Student: The target is a bacterial NodB homology domain-containing protein: MKIISCAAILTAAAMPCTAVYAADNTKKGYGQGTAVDEKNRPLGAVEFNSRYGGLDAFALSGDSSRIIITFDQGYENGYTSKILDTLKEKDVQAIFFLTGSYARTEHELVKRMIDEGHIIGNHGMTHASLPTLSEENEKEEIMSLHSYVLDNYGYEMQYFRCPCGEYSERALETAKDCGYRTIFWSSAYVDWKTDAQPLPADGLKKLSDAAHGGEILLLHSVSATNAEILGDLIDSFRAKGYKV

The starting design is this minibinder: MELTRKEAYEALLKYIEDYVKEHEKKNGPPTREAFKKFFDEYRKKVGDPELYEIFRFMGSLYFF

The predicted pose of the binder on its target:
């Protein structure tokens, strides 16, 4: 049942009540860009925080002394166990953003992530781009996975990452209204082409050179190169003075 | 003969790779809109919703 505005009853020129309540749903694709500021932070990430921090959406963390390592987990390619071994050895906690498919199929790995103190994040039940959904289905995309992880793992998620890197103001507001903080990233590289992995030395150098305070690093666990270099990358961040 | 999960994922990745290579030869890198059409066509062919969700995840990596 839609609410009809009193202005529609009193005058024909009154703005419809539904137009006042609708958040902008123009679809946007996120990217941090290549230009950086004097602190080596991508300008796209700085601008994202400035524009959307009021909706609890961030591409940079507020702790300039720290780098946060995150993984988007849509399917298993056999490297997540080694990645978890490395994180444990280095005493690093990461964020793993799970799709519904990953949460349903990789029970042992998800349990291990929780048991070893990592944060589990919500990447949408079906990995649907939120701006393509109705507002009701945006909430269902987020909250059905929230409930699944709570019921099956006893874990209450608090961080969301938009599937496909696609968002709108409406999508960010919906995630906030569901109790989530939405997390993008300020560093990433092409690591997901399993037949065309970066050379380990090149990947390590690229990610090390991009280091900055408050960095949120997006990696994919399907990458053989990431599994190989992760330990040295953590050491490099720490050698530059960052907490990981 | 039924594929293992790993073999199924490798087949999905190859299917996406072949699409991207062919699209690049003819029209340059696929746009987000081209990928959406590709996902919709795959969904119509395949009745398994979980494989479709994984396929969409794999393909969306090209958006970055």
């Amino acid at each position: 049942m839609k609410i009809i505005s009193c202005a529609a009853i009193l005058t024909a020129a009154a703005m419809p009540c539904t137009a006042v309540y609708a958040a902008d749903n123009t679809k946007k694709g996120y990217g941090q860009g290549t230009a950086v500021d004097e602190k080596n932070r991508p300008l796209g990430a700085v601008e994202f925080n400035s524009r959307y921090g009021g909706l609890d959406a961030f591409a940079l963390s507020g702790d300039s002394s720290r780098i946060i390592i995150t993984f988007d987990q849509g399917y298993e390619n056999g490297y997540t166990s080694k990645i978890l071994d490395t994180l444990k050895e280095k005493d690093v906690q990461a964020i793993f953003f799970l799709t519904g498919s990953y949460a349903r199929t990789e029970h042992e790995l998800v349990k291990r992530m929780i048991d070893e103190g990592h944060i589990i994040g919500n990447h949408g039940m079906t990995h649907a781009s939120l701006p393509t959904l109705s507002e009701e289905n945006e909430k269902e995309e987020i909250m059905s996975l929230h409930s699944y992880v709570l019921d099956n793992y006893g874990y209450e998620m608090q961080y969301f990452r938009c599937p496909c890197g696609e968002y709108s103001e409406r999508a960010l507001e919906t995630a906030k209204d569901c109790g989530y903080r939405t997390i993008f990233w300020s560093s990433a590289y092409v690591d997901w082409k399993t037949d065309a992995q970066p050379l380990p030395a090149d990947g390590l150098k690229k990610l090390s050179d991009a280091a900055h305070g408050g960095e949120i690093l997006l990696l994919h666990s399907v990458s053989a190169t990431n599994a190989e270099i992760l330990g040295d990358l953590i050491d490099s961040f720490r050698a530059k003075g960052y907490k990981v | 003969m039924e594929l293992t999960r790993k073999e199924a994922y490798e087949a999905l990745l190859k299917y996406i790779e072949d699409y991207v290579k062919e699209h690049e030869k003819k029209n340059g890198p696929p746009t987000r809109e081209a990928f959406k059409k590709f996902f919709d066509e795959y969904r119509k062919k395949v009745g398994d919703p979980e494989l479709y969700e994984i396929f969409r995840f794999m393909g969306s990596l090209y958006f970055f």

How does it sit?

Tutor: Every structure and binding outcome here comes from computation, with nothing measured. The binder's third helix makes most of the contact: its Phe57 rests against the target's Gly74, Tyr75 and His127, while its Leu61 and Tyr62 meet the target's Trp192. From the other helices, binder Arg5 and Arg32 form salt bridges with target Glu106 and Glu166, respectively. We compare each variant with the template, the best design so far.

Student: Take p.Phe57His, which replaces the ring lying on target Gly74, Tyr75 and His127. Is it a stronger predicted binder than the starting template?

Tutor: No, far weaker, and it has no reliable modelled placement. Histidine is smaller and more polar than phenylalanine, so it probably fills this spot poorly.

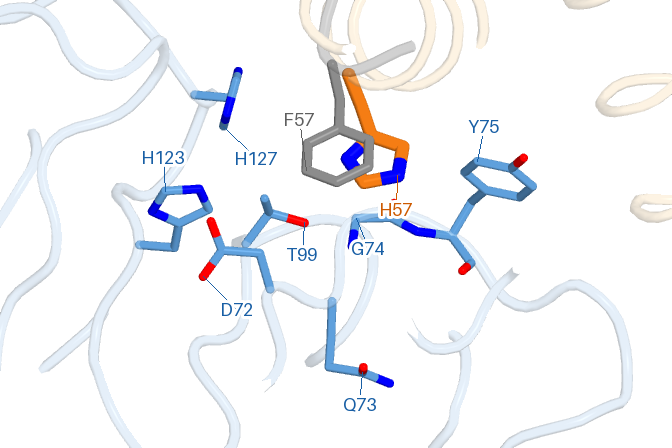
p.Phe57His overlaid on the earlier design's pose near target Gly74, Tyr75 and His127, with the old side chain gray, the new one orange and target residues blue. These views use one predicted model apiece and draw its polar contacts as dashes; the discussion ignores those that don't recur across predictions.

Student: Binder Tyr62 leans on target Trp192. Which is predicted to bind more tightly, p.Tyr62Met or the template?

Tutor: The template, by a wide margin. The variant finds no convincing pose, so there are no contacts to explain the loss, though a flexible chain may be a poor substitute for a ring against tryptophan.

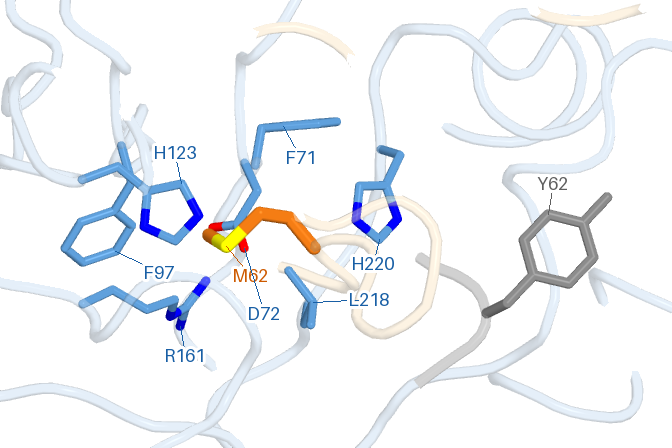
p.Tyr62Met overlaid on the earlier design's pose, with target Asp72, His123 and His220.

Student: Back at binder Phe57, beside target Tyr75 and His127, does p.Phe57Thr disrupt association?

Tutor: Yes, predicted association is severely disrupted, and the binder's position is again uncertain. Threonine is presumably too short and polar to cover the same surface.

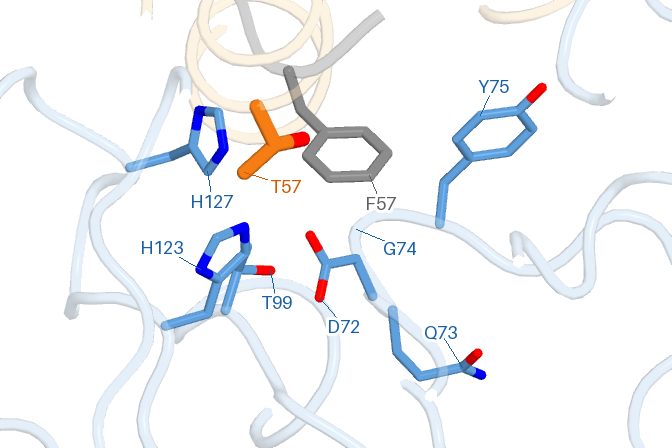
p.Phe57Thr overlaid on the earlier design's pose near target Gly74, Tyr75 and His127.

Student: Binder Leu61 touches target Trp192 and His220. Does p.Leu61His make it bind better?

Tutor: Yes, predicted binding goes up, and this becomes the template. His61 keeps both contacts and hydrogen-bonds to His220, suggesting that a ring with polar nitrogens suits this spot. Elsewhere, binder Phe57 picks up target Gln73, while binder Leu13 leaves target Tyr75.

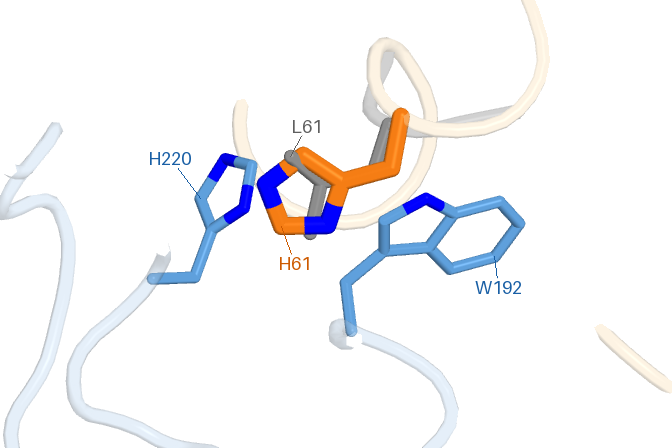
p.Leu61His beside target Trp192 and His220.

Student: Binder Phe63 lies against target Cys164 and Glu166. Should I worry that p.Phe63Met might wreck binding?

Tutor: Yes, binding is predicted to worsen, though not drastically. Met63 loses Cys164 and only grazes Glu166, and binder Arg56 drops its hydrogen bond to the target's His127 backbone. Either loss could contribute.

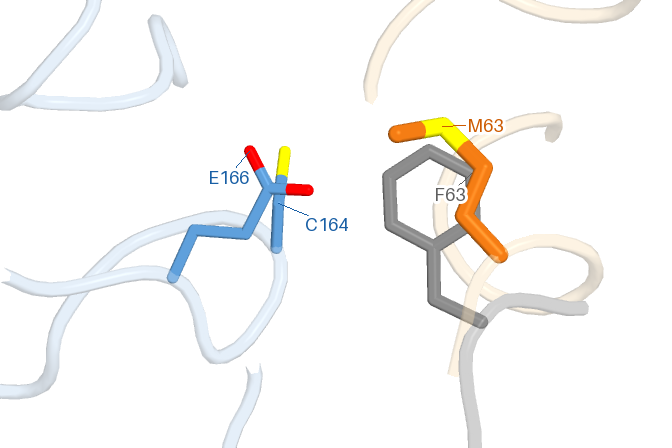
p.Phe63Met beside target Cys164 and Glu166.

Student: Binder Arg56 hydrogen-bonds to target Thr126 and to the backbone of Thr126 and His127, and touches Ala128. Would you estimate that p.Arg56Tyr improves, impairs or maintains binding?

Tutor: It likely impairs it, heavily. Tyr56 rests on target His127 and Cys164 but makes none of those bonds, and several neighboring contacts shift. Arginine's reach and multiple hydrogen-bond donors seem better suited to this loop.

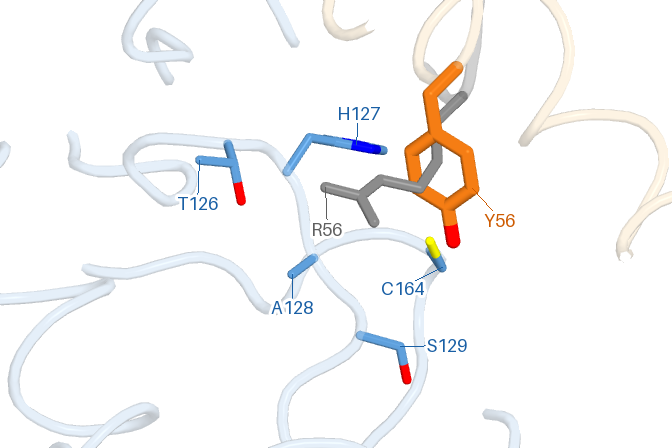
p.Arg56Tyr near target Thr126, His127, Ala128 and Cys164.

Student: Binder Glu53 forms a salt bridge with target Arg104 and touches Thr126. Is p.Glu53Thr a stronger binder than the template?

Tutor: Yes, it is predicted to be stronger, and we carry it forward. Thr53 nestles against target Ser101 and Thr126. Binder Glu50 takes over the Arg104 salt bridge in this model, and trades its hydrogen bond with Ser101 for packing. The compact threonine may fit better while its neighbor supplies the charge.

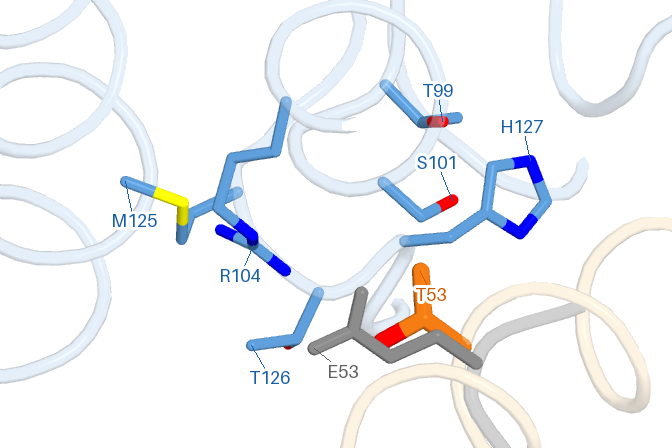
p.Glu53Thr near target Ser101, Arg104 and Thr126.

Student: Binder Lys36, in the second helix, has no lasting target contact. Which binds more tightly, p.Lys36His or the template?

Tutor: The variant, by prediction, so His36 joins Thr53 and His61 in the template. It lies against target Glu166 and hydrogen-bonds to it. Being less flexible than lysine, histidine may hold that contact more readily.

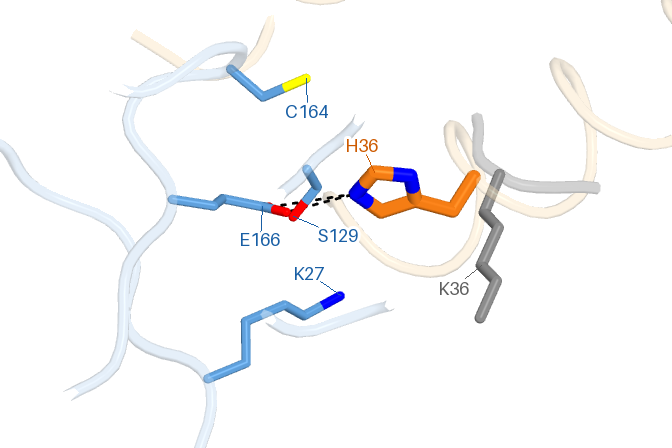
p.Lys36His near target Cys164 and Glu166.

Student: The binder's terminal Phe64 covers target Cys164, Gly165 and Trp185. Does p.Phe64Met disrupt association?

Tutor: No, predicted association is essentially unaffected, and the template stays. Met64 loses Gly165 but retains Cys164 and Trp185, so a flexible hydrophobic side chain appears sufficient.

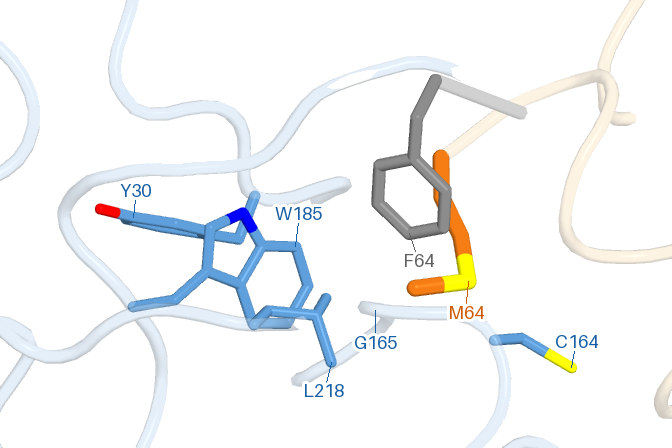
p.Phe64Met near target Cys164, Gly165 and Trp185.

Student: Binder Ile54 contacts target Tyr75 and Ser101. Does p.Ile54Lys help?

Tutor: No, modelled binding stays about the same, so we keep isoleucine. Lys54 still touches Tyr75 and hydrogen-bonds to target Ser101 and Thr105. Those bonds may merely repay the cost of restraining a charged chain and displacing its water.

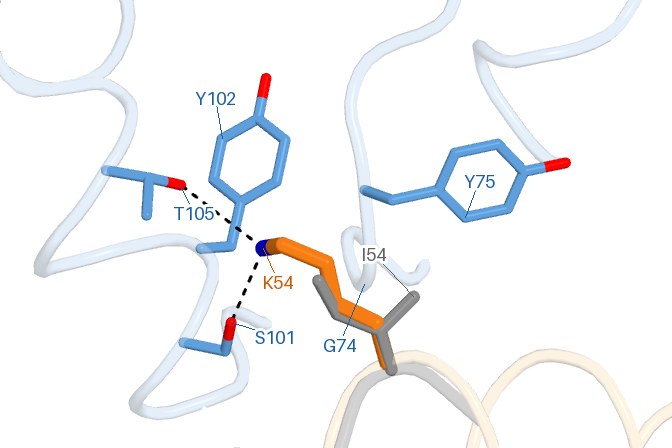
p.Ile54Lys near target Tyr75, Ser101 and Thr105.

Student: Binder Ser60 sits against target Cys164. Is p.Ser60Glu cause for worry?

Tutor: Yes, binding is predicted to worsen sharply. Glu60 hydrogen-bonds to target His123, His127, His220 and the Cys164 backbone, but comes close to the negatively charged Asp72. Repulsion and the cost of burying a carboxylate probably outweigh the new bonds.

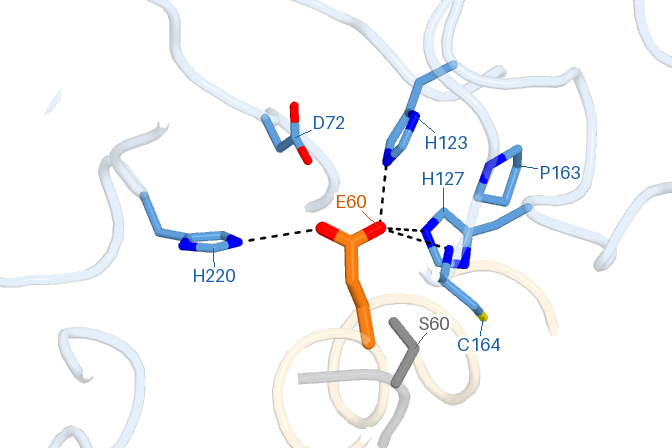
p.Ser60Glu among target Asp72, His123, His127, Cys164 and His220.

Student: In this template, binder Phe57 touches target Asp72, Gln73, Gly74, Tyr75, His123 and His127. What is your estimate for p.Phe57Met?

Tutor: It likely impairs binding, though less severely than histidine or threonine did on the starting design. Met57 keeps these contacts except Tyr75. Together, the substitutions suggest that this pocket favors a broad, nonpolar ring.

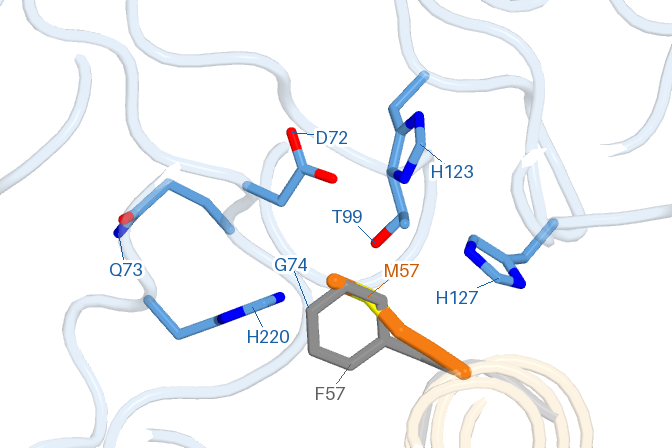
p.Phe57Met among target Asp72, Gln73, Gly74, His123 and His127.

Student: Binder Phe63 still meets target Cys164 and Glu166. With Thr53 and His36 present, is p.Phe63Met stronger than the template?

Tutor: No, they are predicted to be equivalent, and Phe63 stays. This time Met63 holds Cys164 but misses Glu166, while binder Arg56 loses its links to target Thr126 and Ala128. The contacts don't clearly explain why the earlier penalty disappears, but the effect may depend on the surrounding design.

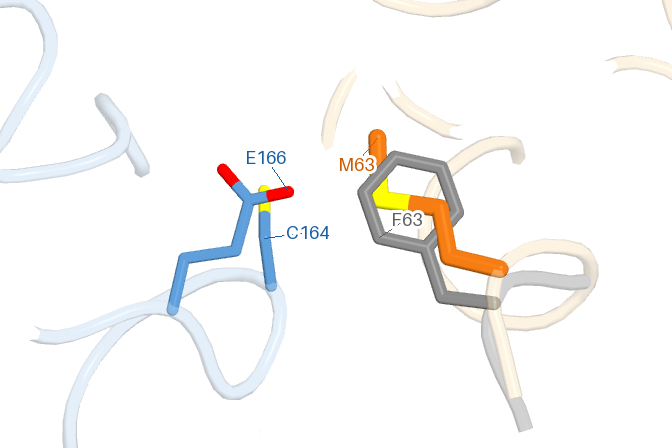
p.Phe63Met on the updated template, beside target Cys164 and Glu166.

Student: Binder Met58 rests on target Tyr75. Which binds more tightly, p.Met58Trp or the template?

Tutor: The template is far ahead in the predictions. Trp58 keeps Tyr75 and reaches target Trp192, but binder His36 stops packing against target Glu166. The bulky ring may nudge the binder out of position, although the contacts hardly account for so large a drop.

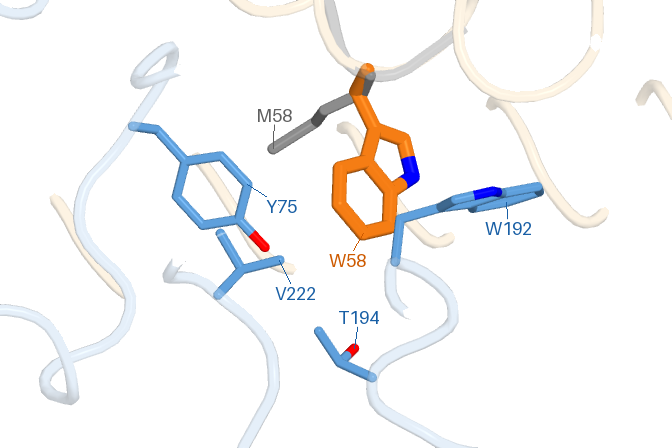
p.Met58Trp near target Tyr75 and Trp192.

Student: Binder Arg5, in the first helix, forms a salt bridge with target Glu106. Does p.Arg5His disrupt association?

Tutor: No, computed association hardly changes, and the template stands. His5 makes no persistent target contact, which suggests the salt bridge contributes little.

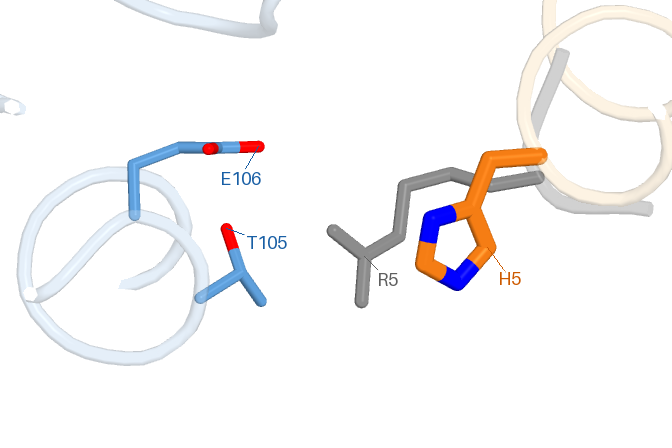
p.Arg5His near target Thr105 and Glu106.

Student: Which design comes out best overall?

Tutor: The one carrying p.Lys36His+p.Glu53Thr+p.Leu61His, with a confidently modelled interface and far better predicted binding than the start. Its sequence is: MELTRKEAYEALLKYIEDYVKEHEKKNGPPTREAFHKFFDEYRKKVGDPELYTIFRFMGSHYFF

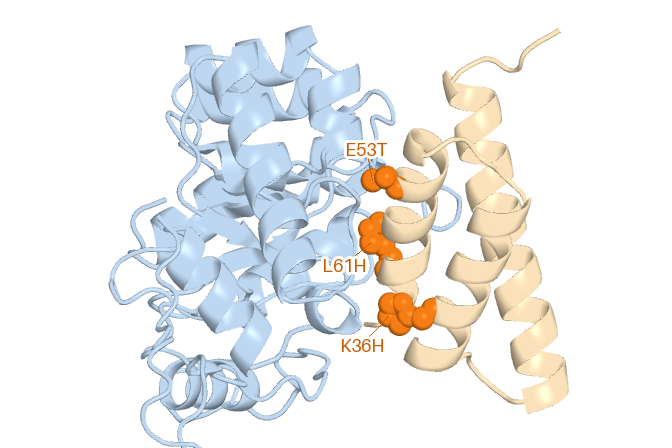
The whole final complex, with the target pale blue, the binder pale orange and the side chains that differ from the start as orange spheres.

Student: So what does this target want from a binder?

Tutor: The predictions favor an interface carried by the binder's third helix: a nonpolar ring at 57 beside target Tyr75 and His127, arginine at 56 bonding to the Thr126 loop, and tyrosine at 62 against Trp192. They also favor histidines at binder positions 61 and 36, bonding to target His220 and Glu166 respectively, and a compact threonine at 53.

Binder positions 5, 54 and 64 tolerate the substitutions tried, while phenylalanine is the safer choice at 63. Keep 60 small and uncharged near target Asp72, and avoid tryptophan at 58 or smaller, polar residues at 57. Extra contacts alone don't ensure better predicted binding: the side chain's size and charge also have to suit the site.